Substitutions in a nanobody directed at a Limisphaerales c-type cytochrome

A proline lies between the two cysteines of the CXXCH motif, the usual heme attachment site of c-type cytochromes, and it formed part of the surface studied here. The target was a c-type cytochrome from Limisphaerales, possibly a single domain of the protein, and the binder was a nanobody. All structures and outcomes were computed: a predicted interface, rather than an experiment, decided each comparison.

Target sequence: MRQSVHMVIGIPPRSWALAVGVALAVSHASLHADGATLFQKNCAPCHGPKGKPNAKMVRLLGVRDLTQSRISEAEIERQILEGRLEGTRQVMPAFKESLKEAEVKALVQHVLGLRRQSR

Starting nanobody: QVQLVESGGGLVQAGGSLTLSCVASGRILDTFNMGWFRQAPGKEREFVAAIFPVNGFLNYADSVKGRFTISRDDAKNTVYLQMNSLKPEETAVYYCAAFDLLDDDDEPEYSDYWGQGTQVTVSS

In silico complex, binder last:
Amino acid sequence: MRQSVHMVIGIPPRSWALAVGVALAVSHASLHADGATLFQKNCAPCHGPKGKPNAKMVRLLGVRDLTQSRISEAEIERQILEGRLEGTRQVMPAFKESLKEAEVKALVQHVLGLRRQSR
Amino acid sequence: QVQLVESGGGLVQAGGSLTLSCVASGRILDTFNMGWFRQAPGKEREFVAAIFPVNGFLNYADSVKGRFTISRDDAKNTVYLQMNSLKPEETAVYYCAAFDLLDDDDEPEYSDYWGQGTQVTVSS
């Protein structure tokens, strides 16, 4: 038994790859939220780049160490969407009107990943 | 390097209003948390208000909430503090501050930038 189609499959990868590459690059940019980039833009100014706030943010807003947090995945998502109050004072902003669902989910996964980093 | 210059201080009667300005040079407001602090004679410097680069988030000391408004104009690289219904006890030097929260060291002096201050005097 001989299959003679192997040569046809291998021939136009360069031309096909260029056309597919352009389309895939556009699709990747449209469909994939980058949790690390979103975290640096939206969260790091208060939480620190690795989820460990400096003493000033702890004192001003009661910002908590995300690397030591044990709140559930659902509660992480709720706090991103709704923010956090301390008494009547908003100490973490709500993001439900400024972030898309996929971006919130990417942030939740990033925050969970901060717990798994040693140190 | 960030340099901060405050202006708008002066003498005002109790119940009056002032607007403080803080013009930044160097790295701009969308990178730093910006705030106003004040120090009365013989007292510790205290927090007044902050504006954060994310989501327009604002925070106020309880003593000024409802009377003071912090805002920013990114085109002018300027942060404002509108102070209404001023009280004599709010007489102080008011400082603008910028602090970089991407530095995870415990409050090192090179992560904080301060202006020289502007005097606000509220007469009874």

Residues are numbered sequentially along each chain, not by an antibody convention. The proline, Pro45, belonged to a target loop running from Ala44 to Pro49. Nearby lay a helical stretch including Lys56, Met57, Leu60 and Leu61, and a strand from Arg89 to Met92 that led into a loop bearing Pro93 and Phe95. Each mutant was made from, and compared with, the best design so far, termed the reference.

(1) The N33D/F57Y mutant came out behind in the prediction and could not be placed confidently on the target. In the starting nanobody, Asn33 of CDR1 had hydrogen-bonded to the backbone of target Pro45, while Phe57 of CDR2 had lain against the target from Gln90 to Pro93. Aspartate lacks the amide hydrogen-bond donor of asparagine, and tyrosine adds a hydroxyl to a nonpolar ring. Either change may have been responsible.

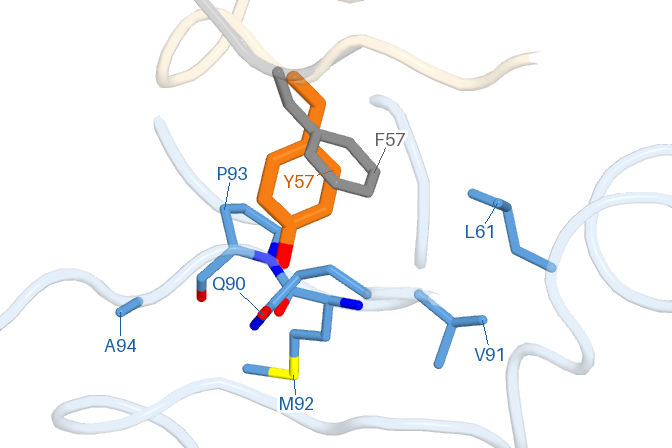
F57Y laid onto the earlier pose near Gln90 to Pro93, with the old side chain in gray, the new one in orange and target residues in blue. Throughout, dashed lines are the polar contacts of just the one model drawn; the text follows the consensus of the predictions, so the two can differ.

(2) F52W/N55P also fell behind, with no reliable binding mode. Both positions lie in CDR2, where Phe52 had packed against target Cys46, Met57 and Leu61, and Asn55 had touched Phe95 and hydrogen-bonded to the Ala94 backbone. Tryptophan may have been too bulky, or proline may have distorted the loop while removing its polar contact.

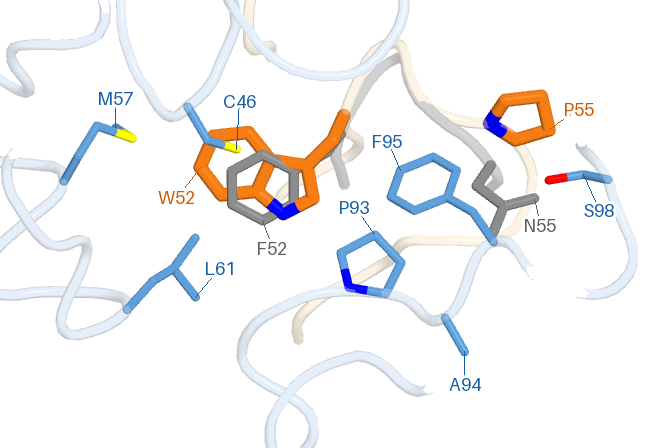
F52W/N55P with target Cys46, Met57, Leu61, Ala94 and Phe95.

(3) With F57N alone, the prediction put the mutant behind the reference. Its position on the target became uncertain. A small polar amide probably could not replace the broad nonpolar face that Phe57 had presented to target Gln90, Val91, Met92 and Pro93.

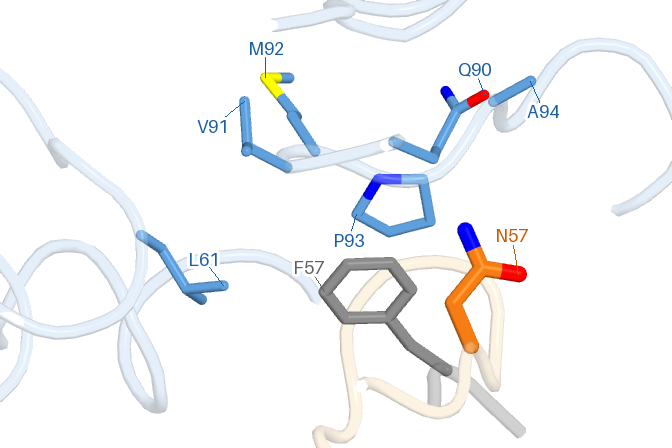
F57N laid onto the earlier pose beside target Gln90, Val91, Met92 and Pro93.

(4) V54W/D112E came out behind as well, again without a dependable model of the complex. Val54 of CDR2 had fitted among target Asn42, Pro45 and Phe95, a space that an indole ring might overfill. Asp112 of CDR3 had formed a salt bridge with target Lys56, and glutamate kept the charge on a longer arm. The two effects could not be separated.

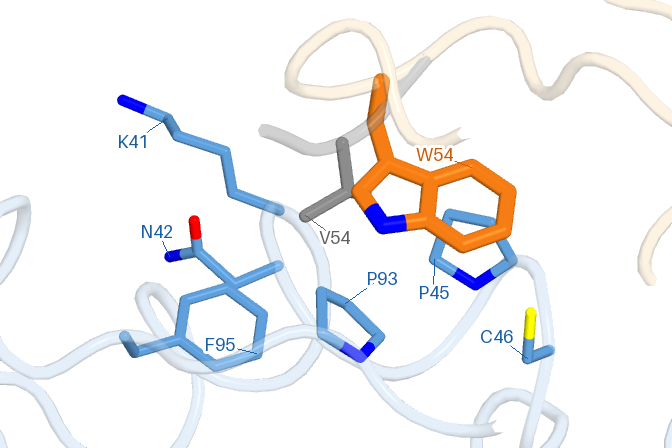
V54W among target Asn42, Pro45 and Phe95.

(5) D104W/P108D, both in CDR3, came out ahead in the prediction and became the reference. Asp104 had only grazed target Lys50 and Lys52, whereas Trp104 packed against Pro49. Position 108 made no lasting contact in either form, and binder Leu101 lost its contact with target Met57. Aromatic rings pack well on proline, which offered a plausible explanation, although the gain belonged to the pair.

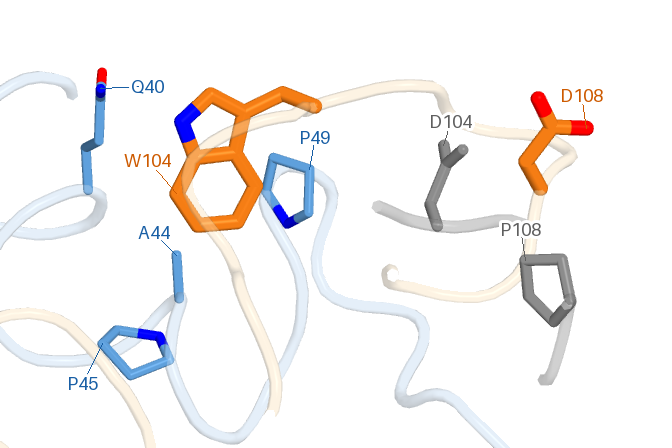
D104W/P108D, with the old binder laid onto the new pose, near target Ala44, Pro45 and Pro49.

(6) L58T moved ahead of that reference and was carried forward. Neither leucine nor threonine at this CDR2 position engaged the target consistently, and binder Asn55 lost its hydrogen bond to the target Ala94 backbone. The contacts therefore did not explain the improvement.

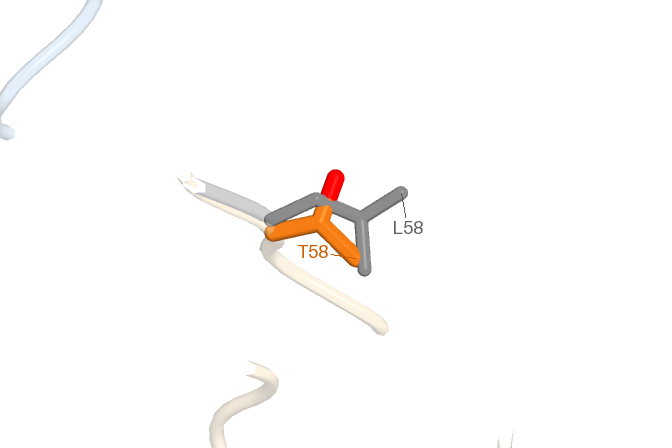
L58T, with no target residue close enough to be drawn.

(7) The prediction placed F57H/D112E far behind. No trustworthy pose remained in which to assess the packing of binder residue 57 on target Gln90 to Pro93, or the salt bridge from residue 112 to Lys56. Histidine is aromatic but smaller and more polar than phenylalanine, and may have covered the strand poorly. A contribution from the glutamate could not be excluded.

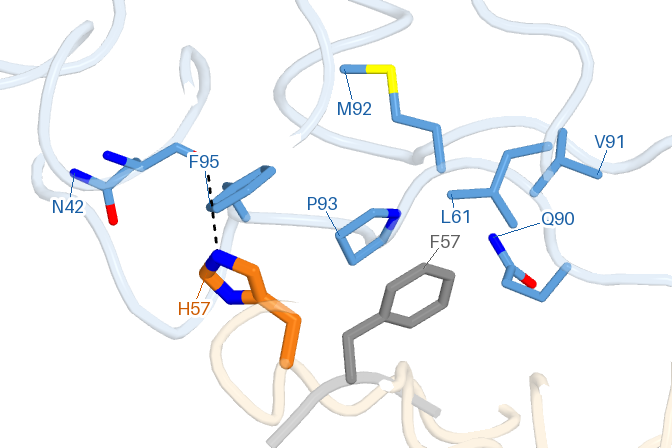
F57H beside target Leu61 and Gln90 to Pro93.

(8) F57I/L101Y likewise came out far behind, and the docking was uncertain. Isoleucine kept position 57 hydrophobic but exchanged the flat ring on target Gln90 to Pro93 for a branched chain. In CDR3, tyrosine added bulk where Leu101 had rested on target Pro45. Either mismatch of shape could have contributed.

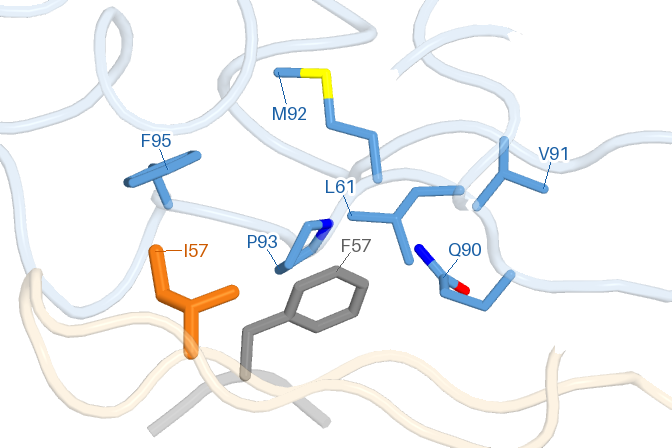
F57I near target Leu61, Val91, Met92 and Pro93.

(9) F57A by itself left the nanobody far behind in the prediction. Trimming the side chain to a methyl group removed the ring that had covered target Gln90 to Pro93, and the complex could no longer be modelled with confidence. Together with F57N, this suggested that Phe57 anchored the binding mode.

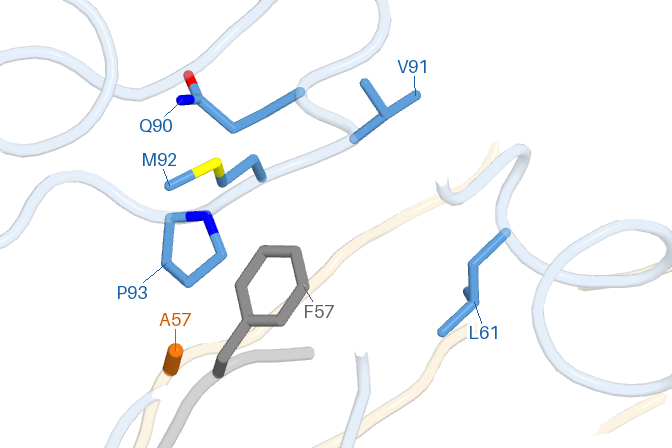
F57A facing target Leu61 and Gln90 to Pro93.

(10) The V54I mutant came out behind the reference. Ile54 touched the same target residues as valine, namely Asn42, Pro45 and Phe95, but neighbouring binder Pro53 lost its contact with Pro45. New packing of binder Phe37 and Phe99 on target Leu60 did not compensate. The extra carbon may have nudged CDR2 out of a snug fit, consistent with the earlier mutant containing tryptophan here.

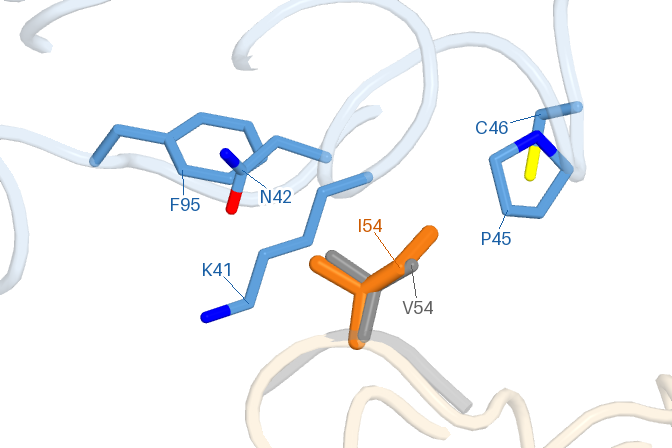
V54I with target Asn42, Pro45 and Phe95.

(11) I28T came out far ahead in the prediction and was adopted as the reference. This CDR1 residue had no persistent contact with the target before or after substitution. A polar side chain might have suited the loop's conformation or exposure better, but nothing at the interface accounted for so large a gain.

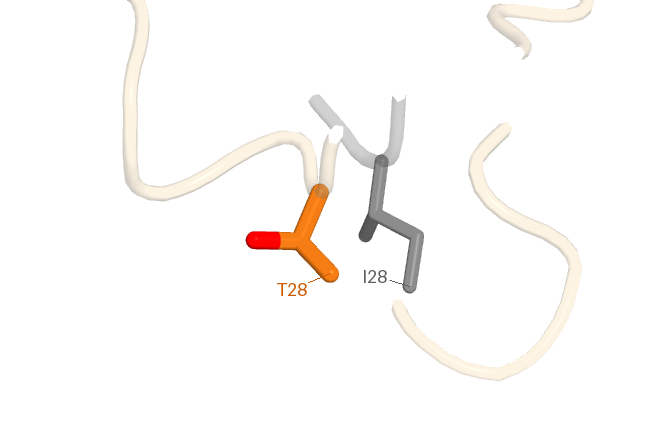
I28T, with no target residue near enough to be shown.

(12) L101I finished about level with the reference and was not retained. Isoleucine packed on target Pro45 as leucine had, and binder Asn55 regained contact with target Phe95. This CDR3 position appeared indifferent to the branching of two equally sized hydrophobic side chains.

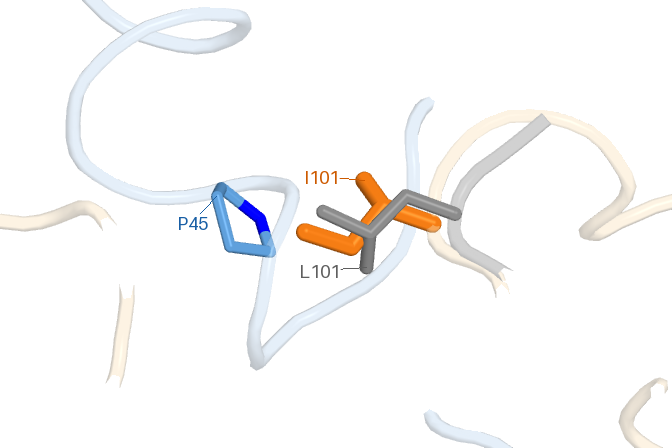
L101I beside target Pro45.

(13) For N55G, the predicted result was far behind the reference. By this stage binder Asn55 was hydrogen-bonding to target Ser98, and glycine made no stable contact in its place. Loss of the amide, perhaps with added flexibility in CDR2, probably explained the decline. The earlier proline at this position had also lacked a polar side chain.

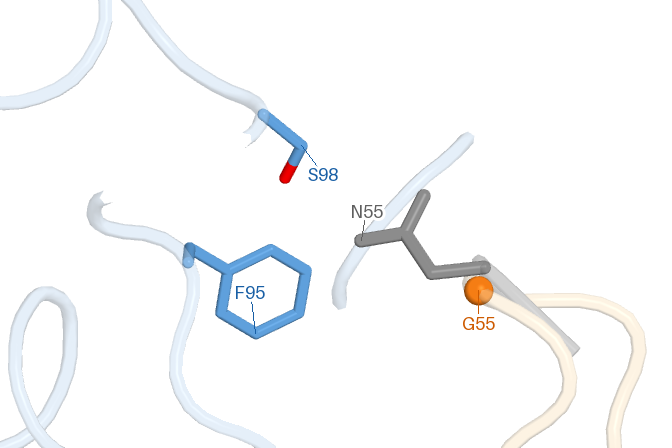
N55G near target Phe95 and Ser98.

(14) N59Y/Y110E came out ahead in the prediction and replaced the reference. In CDR2, Asn59 had packed on target Leu61 and Arg89 and hydrogen-bonded to Arg89 and the Gln90 backbone. Tyr59 gave up those bonds but extended the packing to Leu60. Arg89 found new partners in the binder framework: a hydrogen bond with the Tyr60 backbone and a salt bridge with Asp62. In CDR3, Glu110 lost the contact that Tyr110 had made with target Asn54. The rearrangement around Tyr59 was the likelier source of the gain, although neither substitution was tested alone.

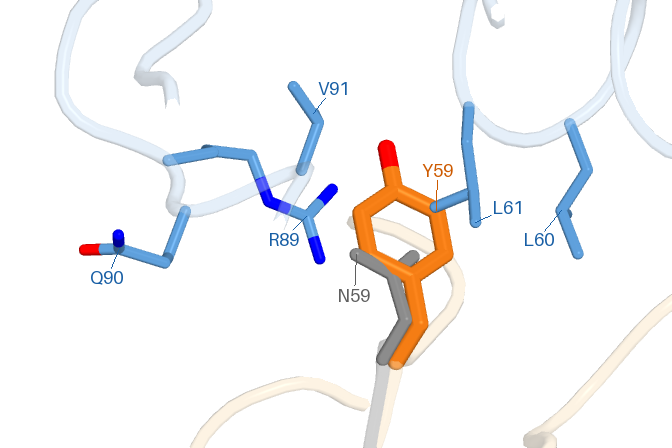
N59Y with target Leu60, Leu61, Arg89 and Gln90.

(15) The CDR3 pair L101R/E109Q fell behind in the prediction. Arg101 still packed on target Pro45 and added a hydrogen bond to the Gln40 backbone, while Gln109 lost the marginal contact of Glu109 with Lys56. Both changes made the loop more positive near a lysine-rich target surface, which may have outweighed the new bond.

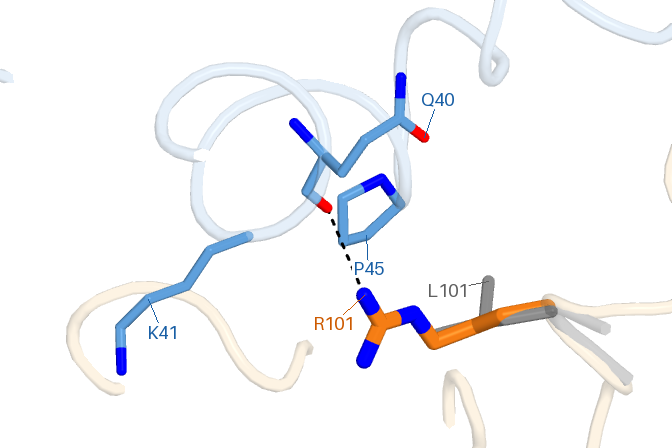
L101R near target Gln40, Lys41 and Pro45.

(16) F57L came out far behind. Binder Phe57 had been spanning target Leu61, Gln90, Val91 and Pro93, whereas leucine reached only Pro93. The nanobody shifted on the target, and its Tyr60 and Asp62 both lost their bonds to Arg89. Hydrophobicity alone thus seemed insufficient, and the phenyl ring probably also held the neighbouring framework in position.

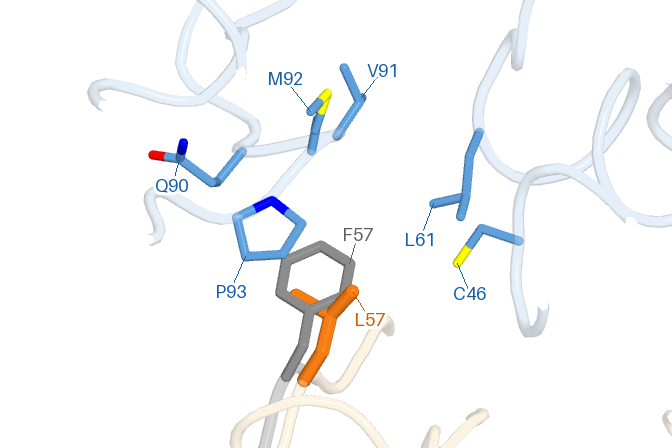
F57L with target Leu61, Gln90, Val91 and Pro93.

(17) The prediction left Y59M/E107T behind the reference. Met59 kept the contacts of tyrosine with target Leu60, Leu61 and Arg89, and CDR3 position 107 had no regular target partner in either form. A flexible chain may have packed less well than a ring, or the lost negative charge may have mattered, but the contacts did not settle this.

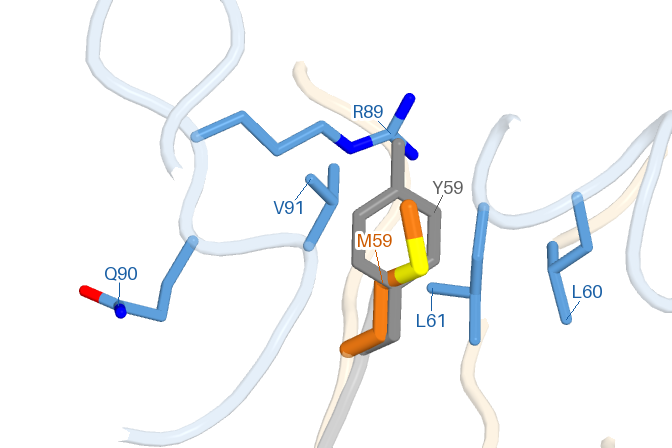
Y59M beside target Leu60, Leu61 and Arg89.

(18) W104Y came out roughly even in the prediction, so tryptophan was kept. In the reference, binder Trp104 now covered target Pro45, Cys46, Gly48, Pro49, Pro53 and Asn54 and hydrogen-bonded to the Lys52 backbone. Tyrosine packed on Gly48, Pro49, Pro53 and Asn54 and bonded instead to the backbones of Cys46 and Asn54. Either aromatic residue, each carrying a hydrogen-bond donor, appeared to suit this proline-rich surface.

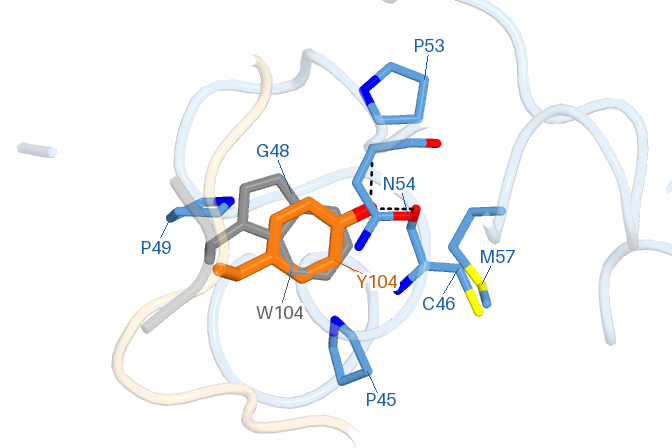
W104Y among target Cys46, Gly48, Pro49, Pro53 and Asn54.

The best design overall was the one obtained with mutant 14, carrying I28T/L58T/N59Y/D104W/P108D/Y110E. It came out far ahead of the starting nanobody, and its interface was predicted with confidence.

Final nanobody: QVQLVESGGGLVQAGGSLTLSCVASGRTLDTFNMGWFRQAPGKEREFVAAIFPVNGFTYYADSVKGRFTISRDDAKNTVYLQMNSLKPEETAVYYCAAFDLLDWDDEDEESDYWGQGTQVTVSS

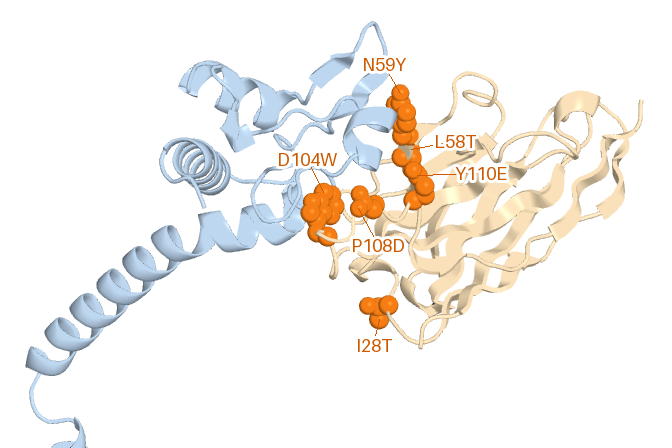
The whole final complex, with the target in pale blue, the binder in pale orange and side chains differing from the start as orange spheres.

Taken together, the predictions favored a binder that covered this target's prolines and leucines with closely fitting nonpolar side chains. The clearest requirement was phenylalanine at binder position 57, against target Leu61 and the stretch from Gln90 to Pro93. Position 54 favored a compact valine, position 55 an asparagine able to reach target Ser98, position 101 leucine or isoleucine on Pro45, and position 104 tryptophan or tyrosine on the loop around Pro49. Tyr59 over target Leu60 and Leu61, with Asp62 pairing with Arg89, was favored on less direct evidence. Binder Asn33 and Phe52 also remained in the interface, but were only ever changed alongside other residues. Threonine was preferred at positions 28 and 58 despite making no lasting target contact. The predictions argued against replacing Phe57, enlarging Val54 or removing the Asn55 side chain and, more tentatively, against making CDR3 more positive.